# Reshaping a minibinder for a HIT-like protein

A lone arginine marks the binding site on this HIT-like protein from Isosphaeraceae, sharing a helix with valine, phenylalanine and isoleucine. The binder is a 63-residue miniprotein with three helices. No experiments stand behind this account: all structures and binding effects are computed predictions.

Target sequence: MAYDPQNVFARILRGEIPAAKVLETDGALAFLDVGPVNKGHLLIVPKAEAATLSDLPDDVSAHVGSLLPRLCRAVKQATGADGLNVIVNHGEVAGQSVHHVHWHIVPRFKDDAFRWPWPQQSYSGDEAEQMRDRIRHALGDGES

Starting binder: GEEDLTEEEKEIYERASDLLESQLEEYKEKYGDDPSPSVYDKALMRYMKKNPRAFVRLMKENS

Here is the predicted structure of the unmutated complex.
């Protein structure tokens, strides 16, 4: 998907639309989701113009990754959550609504309404090895 | 409530509301009715309508 700089997260980053901000660094902004799964649900938005995770420069992705442990501790302490999900939805089929890459930190409580875990499939024969090899090839491990 | 807002604060609120409505119309024209890119914008509209004083405070803090 192409990046549209008029998306709501880009507007929040520019200060055009407000957010309940909890942390800002040179590379990222963390703020509350105003339609939370559970109260305390955070969004972490890198300042780079990337629609999906695969478009994000490695160093920006690493910077966001470095913030996650601290943010998770803060959310857990503030909400009393029993656990957390840290999620990136990549593309609309996976549930990405705003086309600016973002992480969710979702506080979880026993018996909350969030449907988890996902259903499982299984491999048969050499399907897992073939899938492993296709992924390795895409990474460059299997080049000819 | 809205009755607690000054005239300046009402103008801030209405400008933000107009901006978000314009964004929602742009998404509808591009993607059709109820497009997924507008989900957060709609949640924000619901938040500001339910919490006008809190929303205006955020606008002022983020300015």
């Amino acid at each position: 998907m192409a990046y549209d700089p008029q998306n709501v997260f880009a507007r929040i980053l520019r200060g055009e639309i407000p957010a309940a901000k909890v942390l800002e660094t040179d590379g990222a902004l963390a703020f509350l989701d105003v339609g939370p799964v559970n109260k305390g649900h955070l969004l972490i938005v890198p300042k780079a113009e990337a629609a999906t995770l695969s478009d994000l420069p490695d160093d920006v992705s690493a910077h966001v990754g470095s913030l996650l442990p601290r943010l998770c501790r803060a959310v857990k302490q503030a909400t009393g959550a029993d656990g957390l999900n840290v999620i990136v939805n990549h593309g609309e089929v996976a549930g990405q609504s705003v086309h600016h890459v973002h992480w969710h930190i979702v506080p979880r409580f026993k018996d909350d309404a969030f449907r988890w875990p996902w259903p499982q499939q299984s491999y048969s024969g050499d399907e897992a090895e073939q899938m492993r090899d296709r992924i390795r090839h895409a990474l460059g491990d299997g080049e000819s | 409530g809205e009755e607690d807002l000054t005239e300046e604060e009402k103008e801030i609120y209405e400008r933000a509301s107009d901006l978000l409505e314009s964004q929602l119309e742009e998404y509808k024209e591009k993607y059709g009715d109820d497009p997924s890119p507008s989900v957060y914008d709609k949640a924000l509209m619901r938040y500001m309508k339910k919490n006008p004083r809190a929303f205006v405070r955020l606008m002022k803090e983020n300015s």

Each step makes replacements in the current lead, the best binder so far, and is judged against it.

## Step 1

What do Gln23→Phe, Pro37→Gln and Asp41→Leu do? In helix 1, Gln23 hydrogen-bonds to target Arg11; in helix 2, Pro37 grazes the target around His99 and Asp41 rests against target Val8.

Predicted binding is greatly improved, and this becomes the current lead. Phe23 lies against target Arg11 and Ile17, Gln37 meets target His99, and Leu41 has no lasting partner. Binder Tyr27 gains hydrogen bonds to the target's Arg11 and the backbone of Gln6 and Val8. Broader packing may seat helix 1 better, though no single replacement can be credited.

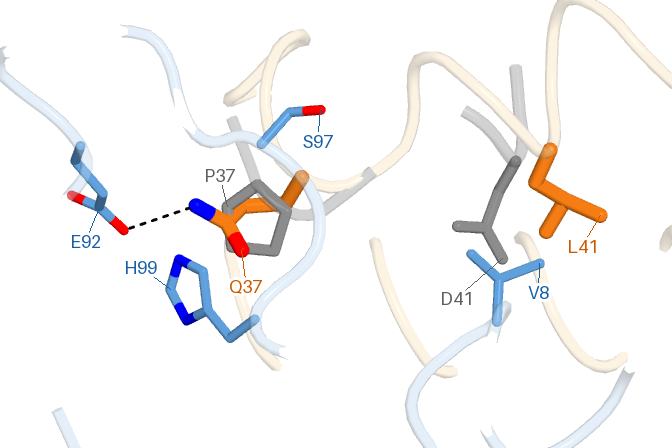
Pro37→Gln and Asp41→Leu, with old side chains gray, new ones orange, and target Val8, Glu92, Ser97 and His99 blue. Dashes in these pictures mark polar contacts in a single prediction; the discussion ignores those that don't recur across predictions.

## Step 2

How do Leu20→Arg, Glu26→Val and Met59→Arg fare? Leu20 touches target Ile17, Glu26 forms a salt bridge with target Arg11, and Met59, in helix 3, meets target Pro18.

By the model, this variant is far less likely to bind. No reliable arrangement emerges, plausibly because two nonpolar contacts receive charges while a salt bridge disappears.

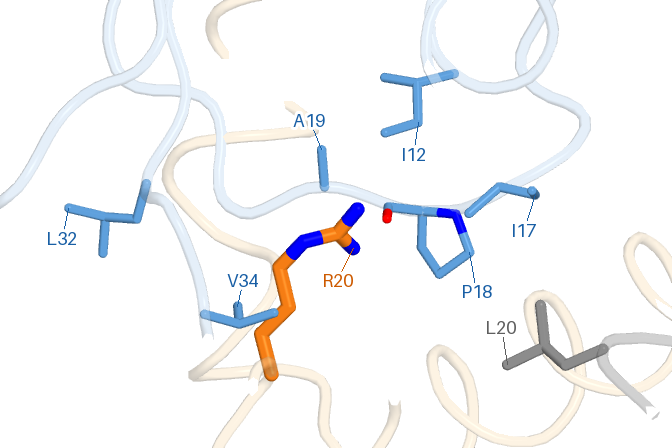
Leu20→Arg, overlaid on the earlier pose, near target Ile12, Ile17 and Pro18.

## Step 3

What about Gln37→Leu, Tyr40→Pro and Asn62→Ser? Gln37 touches target His99, and Tyr40 occupies a hydrophobic target patch including Val8, Phe9, Ile12, Phe31 and Leu43. Asn62 hydrogen-bonds to the target's Lys21 and Ala19 backbone.

Predicted binding is sharply reduced, and the binder cannot be placed with confidence. Proline probably both vacates the patch and disturbs helix 2.

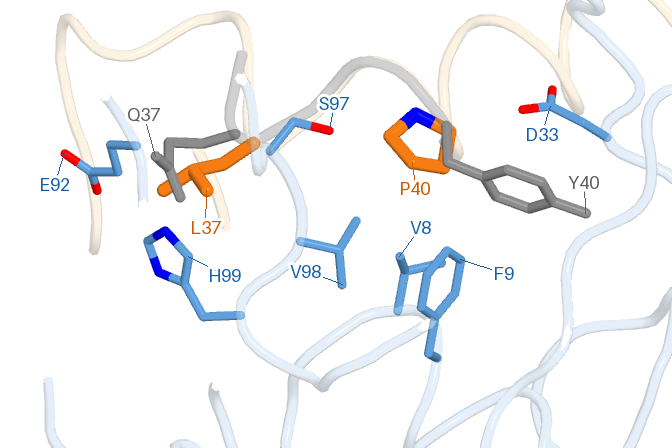
Tyr40→Pro and Gln37→Leu with target Val8, Phe9 and His99.

## Step 4

What follows from Tyr40→Ile, Met59→Leu and Asn62→Asp? Tyr40 covers the hydrophobic patch, while the other two lean on target Pro18.

The result is expected to be a much weaker binder. Its placement is uncertain; isoleucine, though nonpolar, may lack the reach of a ring.

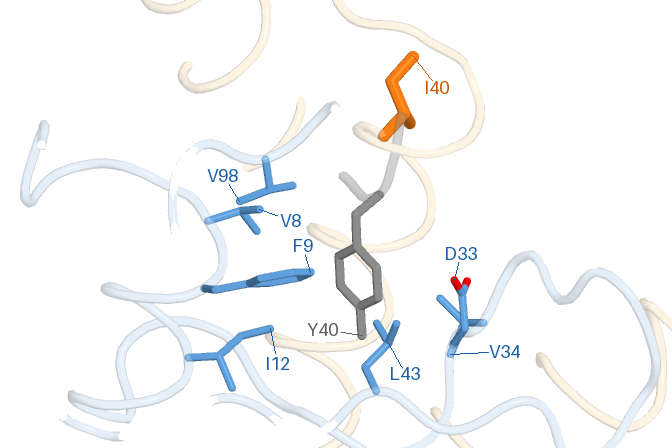
Tyr40→Ile, overlaid on the earlier pose, near target Phe9, Ile12 and Leu43.

## Step 5

How do Asp34→Asn, Tyr40→Phe and Ala43→Asn compare? Asp34, in a loop, has no regular partner, Tyr40 sits on the patch, and Ala43 touches target Val34.

The modelled interaction gets stronger, and all three carry forward. Phe40 keeps the tyrosine's contacts except target Val34, while Asn43 spans target Val34 and Gly35. A ring without a hydroxyl may better suit these nonpolar surroundings.

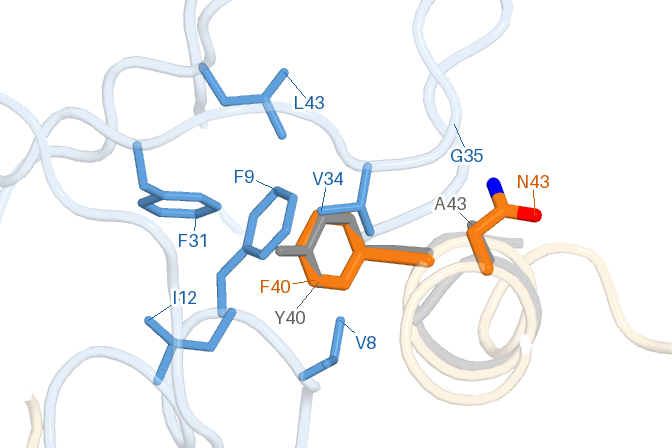
Tyr40→Phe and Ala43→Asn with target Phe9, Phe31, Val34 and Gly35.

## Step 6

What happens with Leu20→Asn and Asn43→His? Leu20 rests on target Ile17, and Asn43 on target Val34 and Gly35.

Predicted binding falls steeply, leaving no dependable model of the complex. Asparagine may partner isoleucine poorly, or histidine may crowd the target's loop.

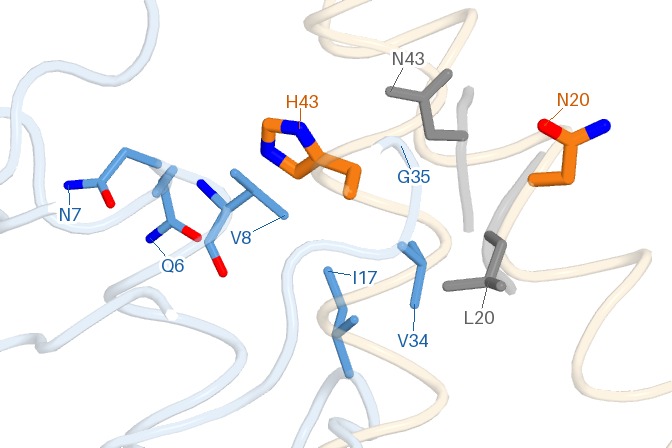
Asn43→His and Leu20→Asn, overlaid on the earlier pose, with target Ile17, Val34 and Gly35.

## Step 7

Where do Glu25→Lys, Gln37→Leu and Phe40→Gln take the design? Glu25 has no consistent contact, Gln37 now only brushes the target around His99, and Phe40 covers the patch.

The variant is predicted to bind much more weakly. Lys25 and Leu37 scarcely engage. Gln40 hydrogen-bonds to target Asp33 and touches Phe9 and Val98, but leaves most of the patch uncovered, likely part of the cost. Binder Tyr27 also loses hydrogen bonds.

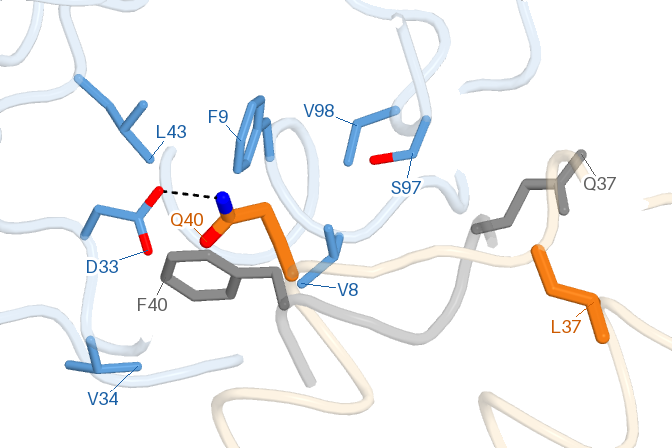
Phe40→Gln and Gln37→Leu with target Phe9, Asp33, Ser97 and Val98.

## Step 8

What comes of Gln37→Leu and Leu44→Val, both in helix 2? Gln37 skims the target near His99, and Leu44 presses on target Val34.

The modelled interaction gets far weaker. Leu37 settles against target Glu92 and His99, but Val44 hardly reaches target Val34, which binder Asn43 also lets go. The shorter side chain may loosen the packing, or leucine may suit its polar neighbors badly.

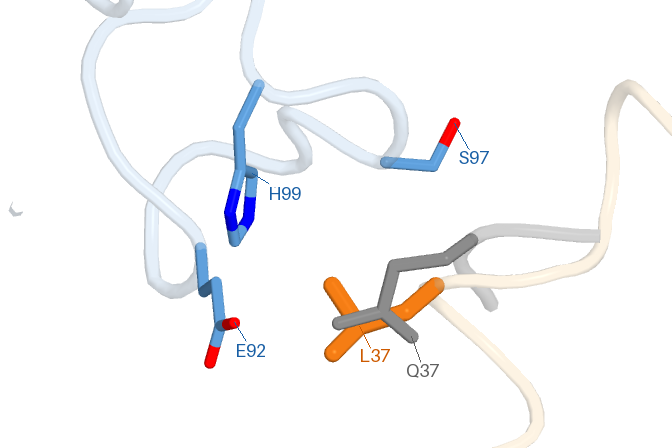
Gln37→Leu with target Glu92, Ser97 and His99.

## Step 9

What is the effect of Lys30→Asp and Leu44→Trp? Lys30, in helix 1, forms a salt bridge with target Asp4, and Leu44 meets target Val34.

Predicted binding is greatly reduced. The salt bridge vanishes, and Trp44 reaches target Pro18 and Ala19 as binder Leu58 loses both. Like charges may repel, and the bulky ring may displace helix 3.

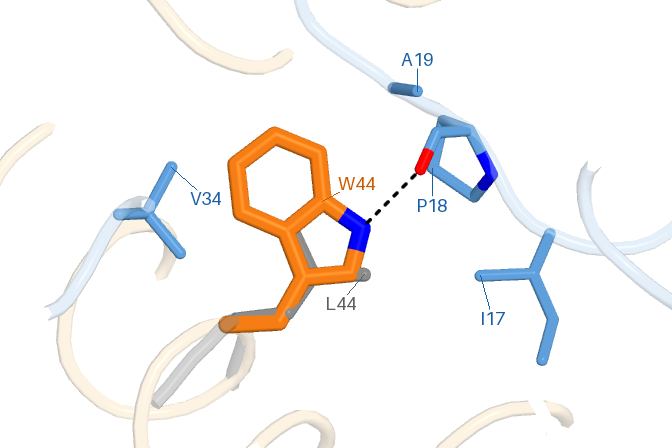
Leu44→Trp with target Ile17, Pro18, Ala19 and Val34.

## Step 10

What about Lys30→Arg and Leu58→Met? Lys30 pairs with target Asp4, while Leu58, in helix 3, lies along target Pro18, Ala19 and Ala20.

This design is predicted to bind more tightly and becomes the current lead. Arg30 keeps the salt bridge and adds target Gln6, Met58 retains leucine's partners, and binder Asn34 gains a hydrogen bond to target Glu92. Arginine's broader tip or methionine's flexibility could be responsible.

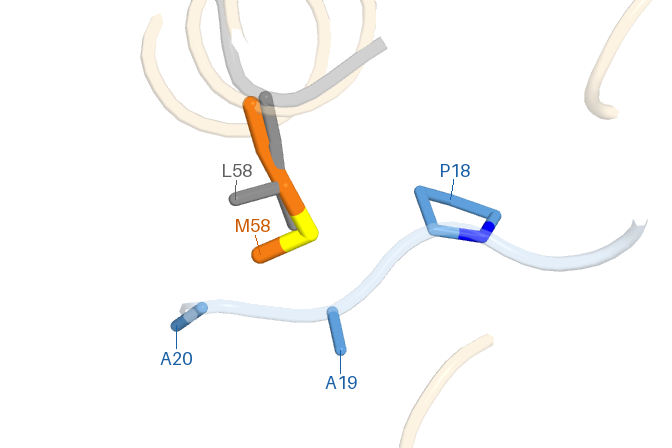
Leu58→Met with target Pro18, Ala19 and Ala20.

## Step 11

How do Tyr27→Trp, Leu44→Trp and Asn62→Val fare? Tyr27 hydrogen-bonds to target Arg11 and nearby backbone, Leu44 touches target Val34, and Asn62 bonds to target Ala19 and Lys21.

A much weaker binder is expected. Trp27 touches target Gln6 and Asn7, but neither it nor Val62 keeps the hydrogen bonds. Trp44 again takes target Pro18 and Ala19 from binder residue 58, suggesting competition for space.

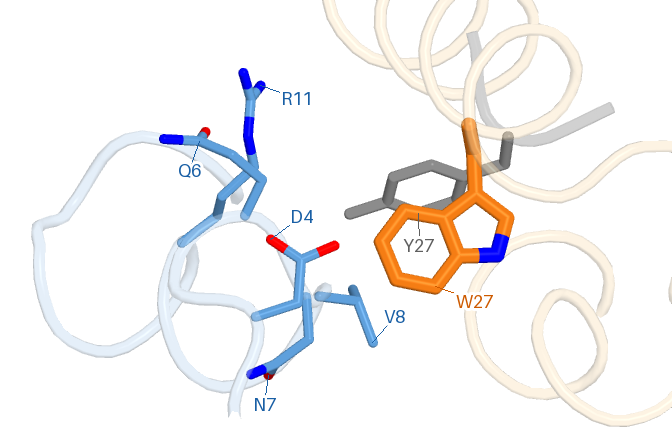
Tyr27→Trp with target Gln6, Asn7, Val8 and Arg11.

## Step 12

What do Ser36→Ala, Phe40→Trp and Phe55→Leu change? Ser36 touches target Ser97, Phe40 the patch, and Phe55, in helix 3, target Pro18.

The modelled interaction weakens greatly. Trp40 reaches the same residues as phenylalanine, so its contacts do not explain the drop. Ala36 and Leu55 only graze their partners, and those losses or tryptophan's bulk may be to blame.

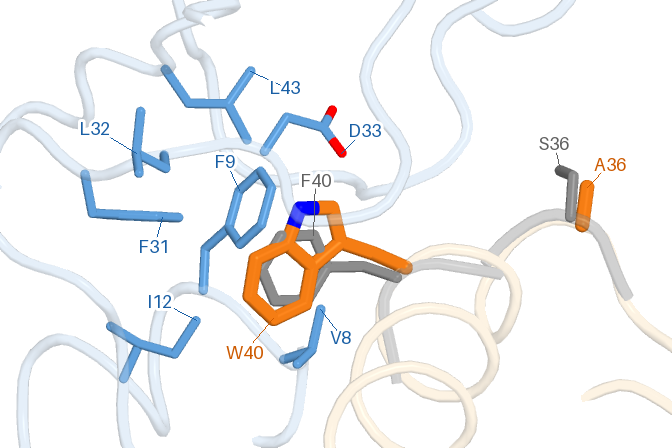
Phe40→Trp and Ser36→Ala with target Phe9, Ile12, Phe31 and Leu43.

## Step 13

What follows from Leu20→Thr, Phe23→His and Met58→Tyr? Leu20 and Phe23 share target Ile17, and Met58 lines target Pro18 through Ala20.

The model finds binding far less likely and offers no trustworthy pose. Smaller, more polar side chains probably cover target Ile17 poorly, though tyrosine may also fit badly.

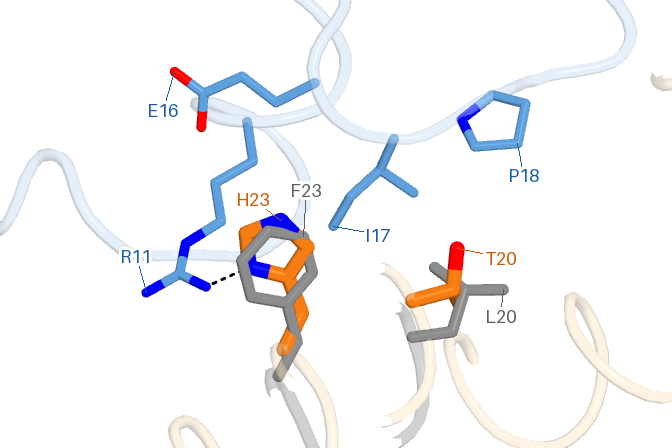
Phe23→His and Leu20→Thr with target Arg11, Glu16, Ile17 and Pro18.

## Step 14

What happens with Arg30→Lys, Phe40→Gln and Met58→Leu? Arg30 contacts target Asp4 and Gln6, Phe40 the patch, and Met58 the target's Pro18 loop.

Predicted binding is reduced. Lys30 and Leu58 resume their earlier contacts, and Gln40 again trades most of the patch for a bond to target Asp33. The milder drop than in step 7 suggests that the other replacements there added to the harm.

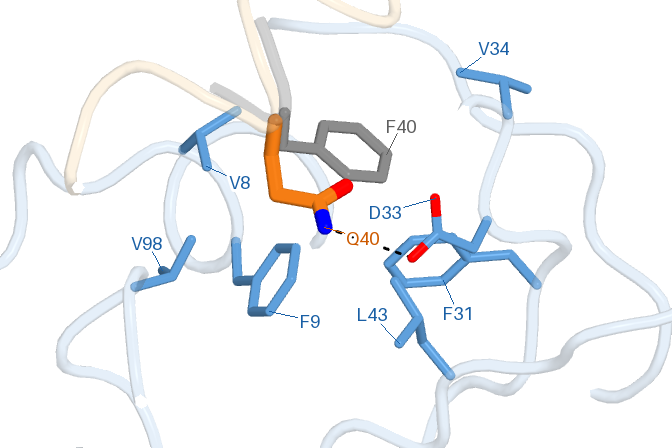
Phe40→Gln with target Phe9, Phe31, Asp33 and Val98.

## Step 15

How do Glu26→Gln, Tyr27→Met and Ser36→Thr compare? Glu26 and Tyr27 both hold target Arg11, and Ser36 meets target Ser97.

The variant is predicted to bind far more weakly. Thr36 keeps its contact, but Gln26 offers a hydrogen bond in place of a salt bridge, and Met27 disengages. Losing helix 1's polar network is the likely cause.

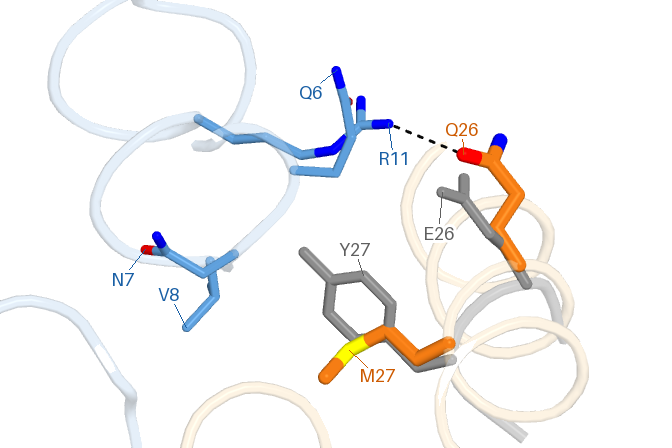
Tyr27→Met and Glu26→Gln with target Gln6, Val8 and Arg11.

## Step 16

What comes of Leu19→Lys, Arg30→Leu and Asn34→Tyr? Leu19 brushes target Glu16, Arg30 pairs with target Asp4, and Asn34 bonds to target Glu92.

The modelled interaction gets weaker. Lys19 hydrogen-bonds to the target's Glu16 backbone, Leu30 touches target Gln6, and Tyr34 lies against target Glu92 and His99. These contacts apparently fail to repay the lost salt bridge and hydrogen bond.

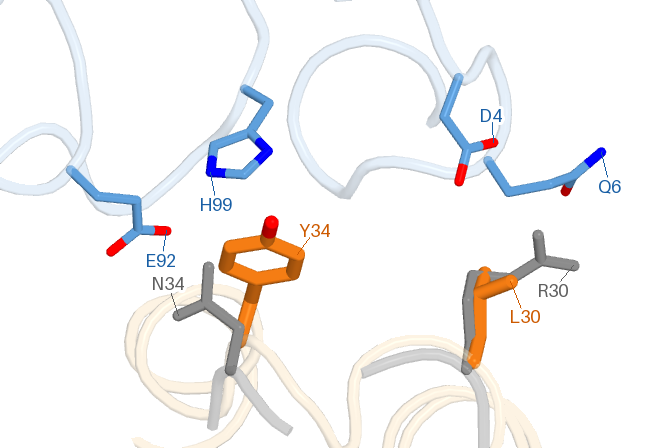
Arg30→Leu and Asn34→Tyr with target Asp4, Gln6, Glu92 and His99.

## Step 17

What do Ser36→Asn, Phe40→Val and Asn43→Thr do? Along helix 2, the original residues meet the target's Ser97, hydrophobic patch and Val34, respectively.

Predicted binding is much reduced, with no convincing placement. Valine is probably too short for the patch, and its branching near the backbone, like threonine's, may destabilize the helix.

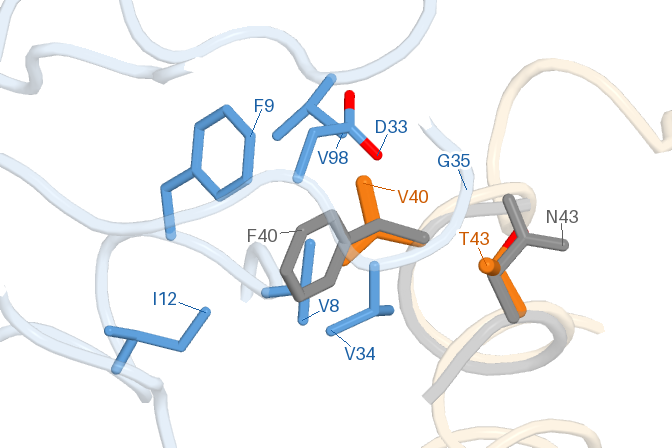
Phe40→Val and Asn43→Thr with target Phe9, Ile12, Val34 and Gly35.

## What does this target want from a binder?

The best design comes from step 10 and carries Gln23→Phe, Lys30→Arg, Asp34→Asn, Pro37→Gln, Tyr40→Phe, Asp41→Leu, Ala43→Asn and Leu58→Met. Its interface is confidently modelled, and it is predicted to bind far more tightly than the start.

Final binder: GEEDLTEEEKEIYERASDLLESFLEEYKERYGDNPSQSVFLKNLMRYMKKNPRAFVRMMKENS

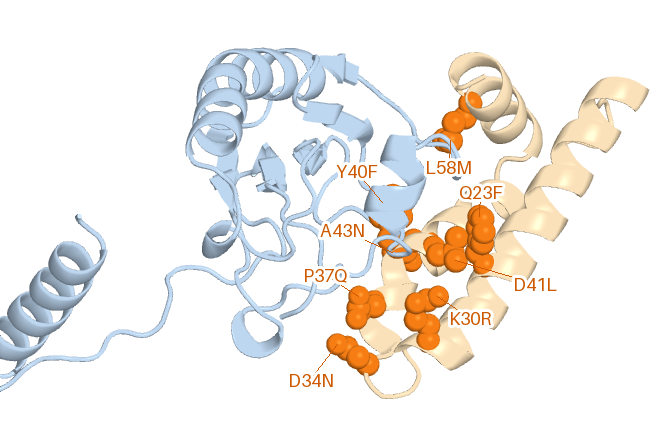
The final complex, with the target pale blue, the binder pale orange, and side chains that differ from the start as orange spheres.

Because replacements come in groups, preferences at single positions are inferences. In helix 1, the predictions favor nonpolar Leu20 and Phe23 over target Ile17, followed by a polar network: acidic Glu26 facing target Arg11, Tyr27 bonding to that arginine and nearby backbone, and a positive charge at 30 facing target Asp4.

In helix 2, they favor phenylalanine at 40 on the hydrophobic patch, with Asn43 and Leu44 beside target Val34. Polar Asn34, Ser36 and Gln37 meet the target's Glu92, Ser97 and His99. In helix 3, Phe55, Met58 and Met59 gather around target Pro18, while Asn62 supplies hydrogen bonds.

The predictions disfavor designs with a nonaromatic residue or tryptophan at binder position 40, a polar residue at 20, leucine at 37, or valine or tryptophan at 44, along with those that give up the salt bridges or Tyr27's hydrogen bonds.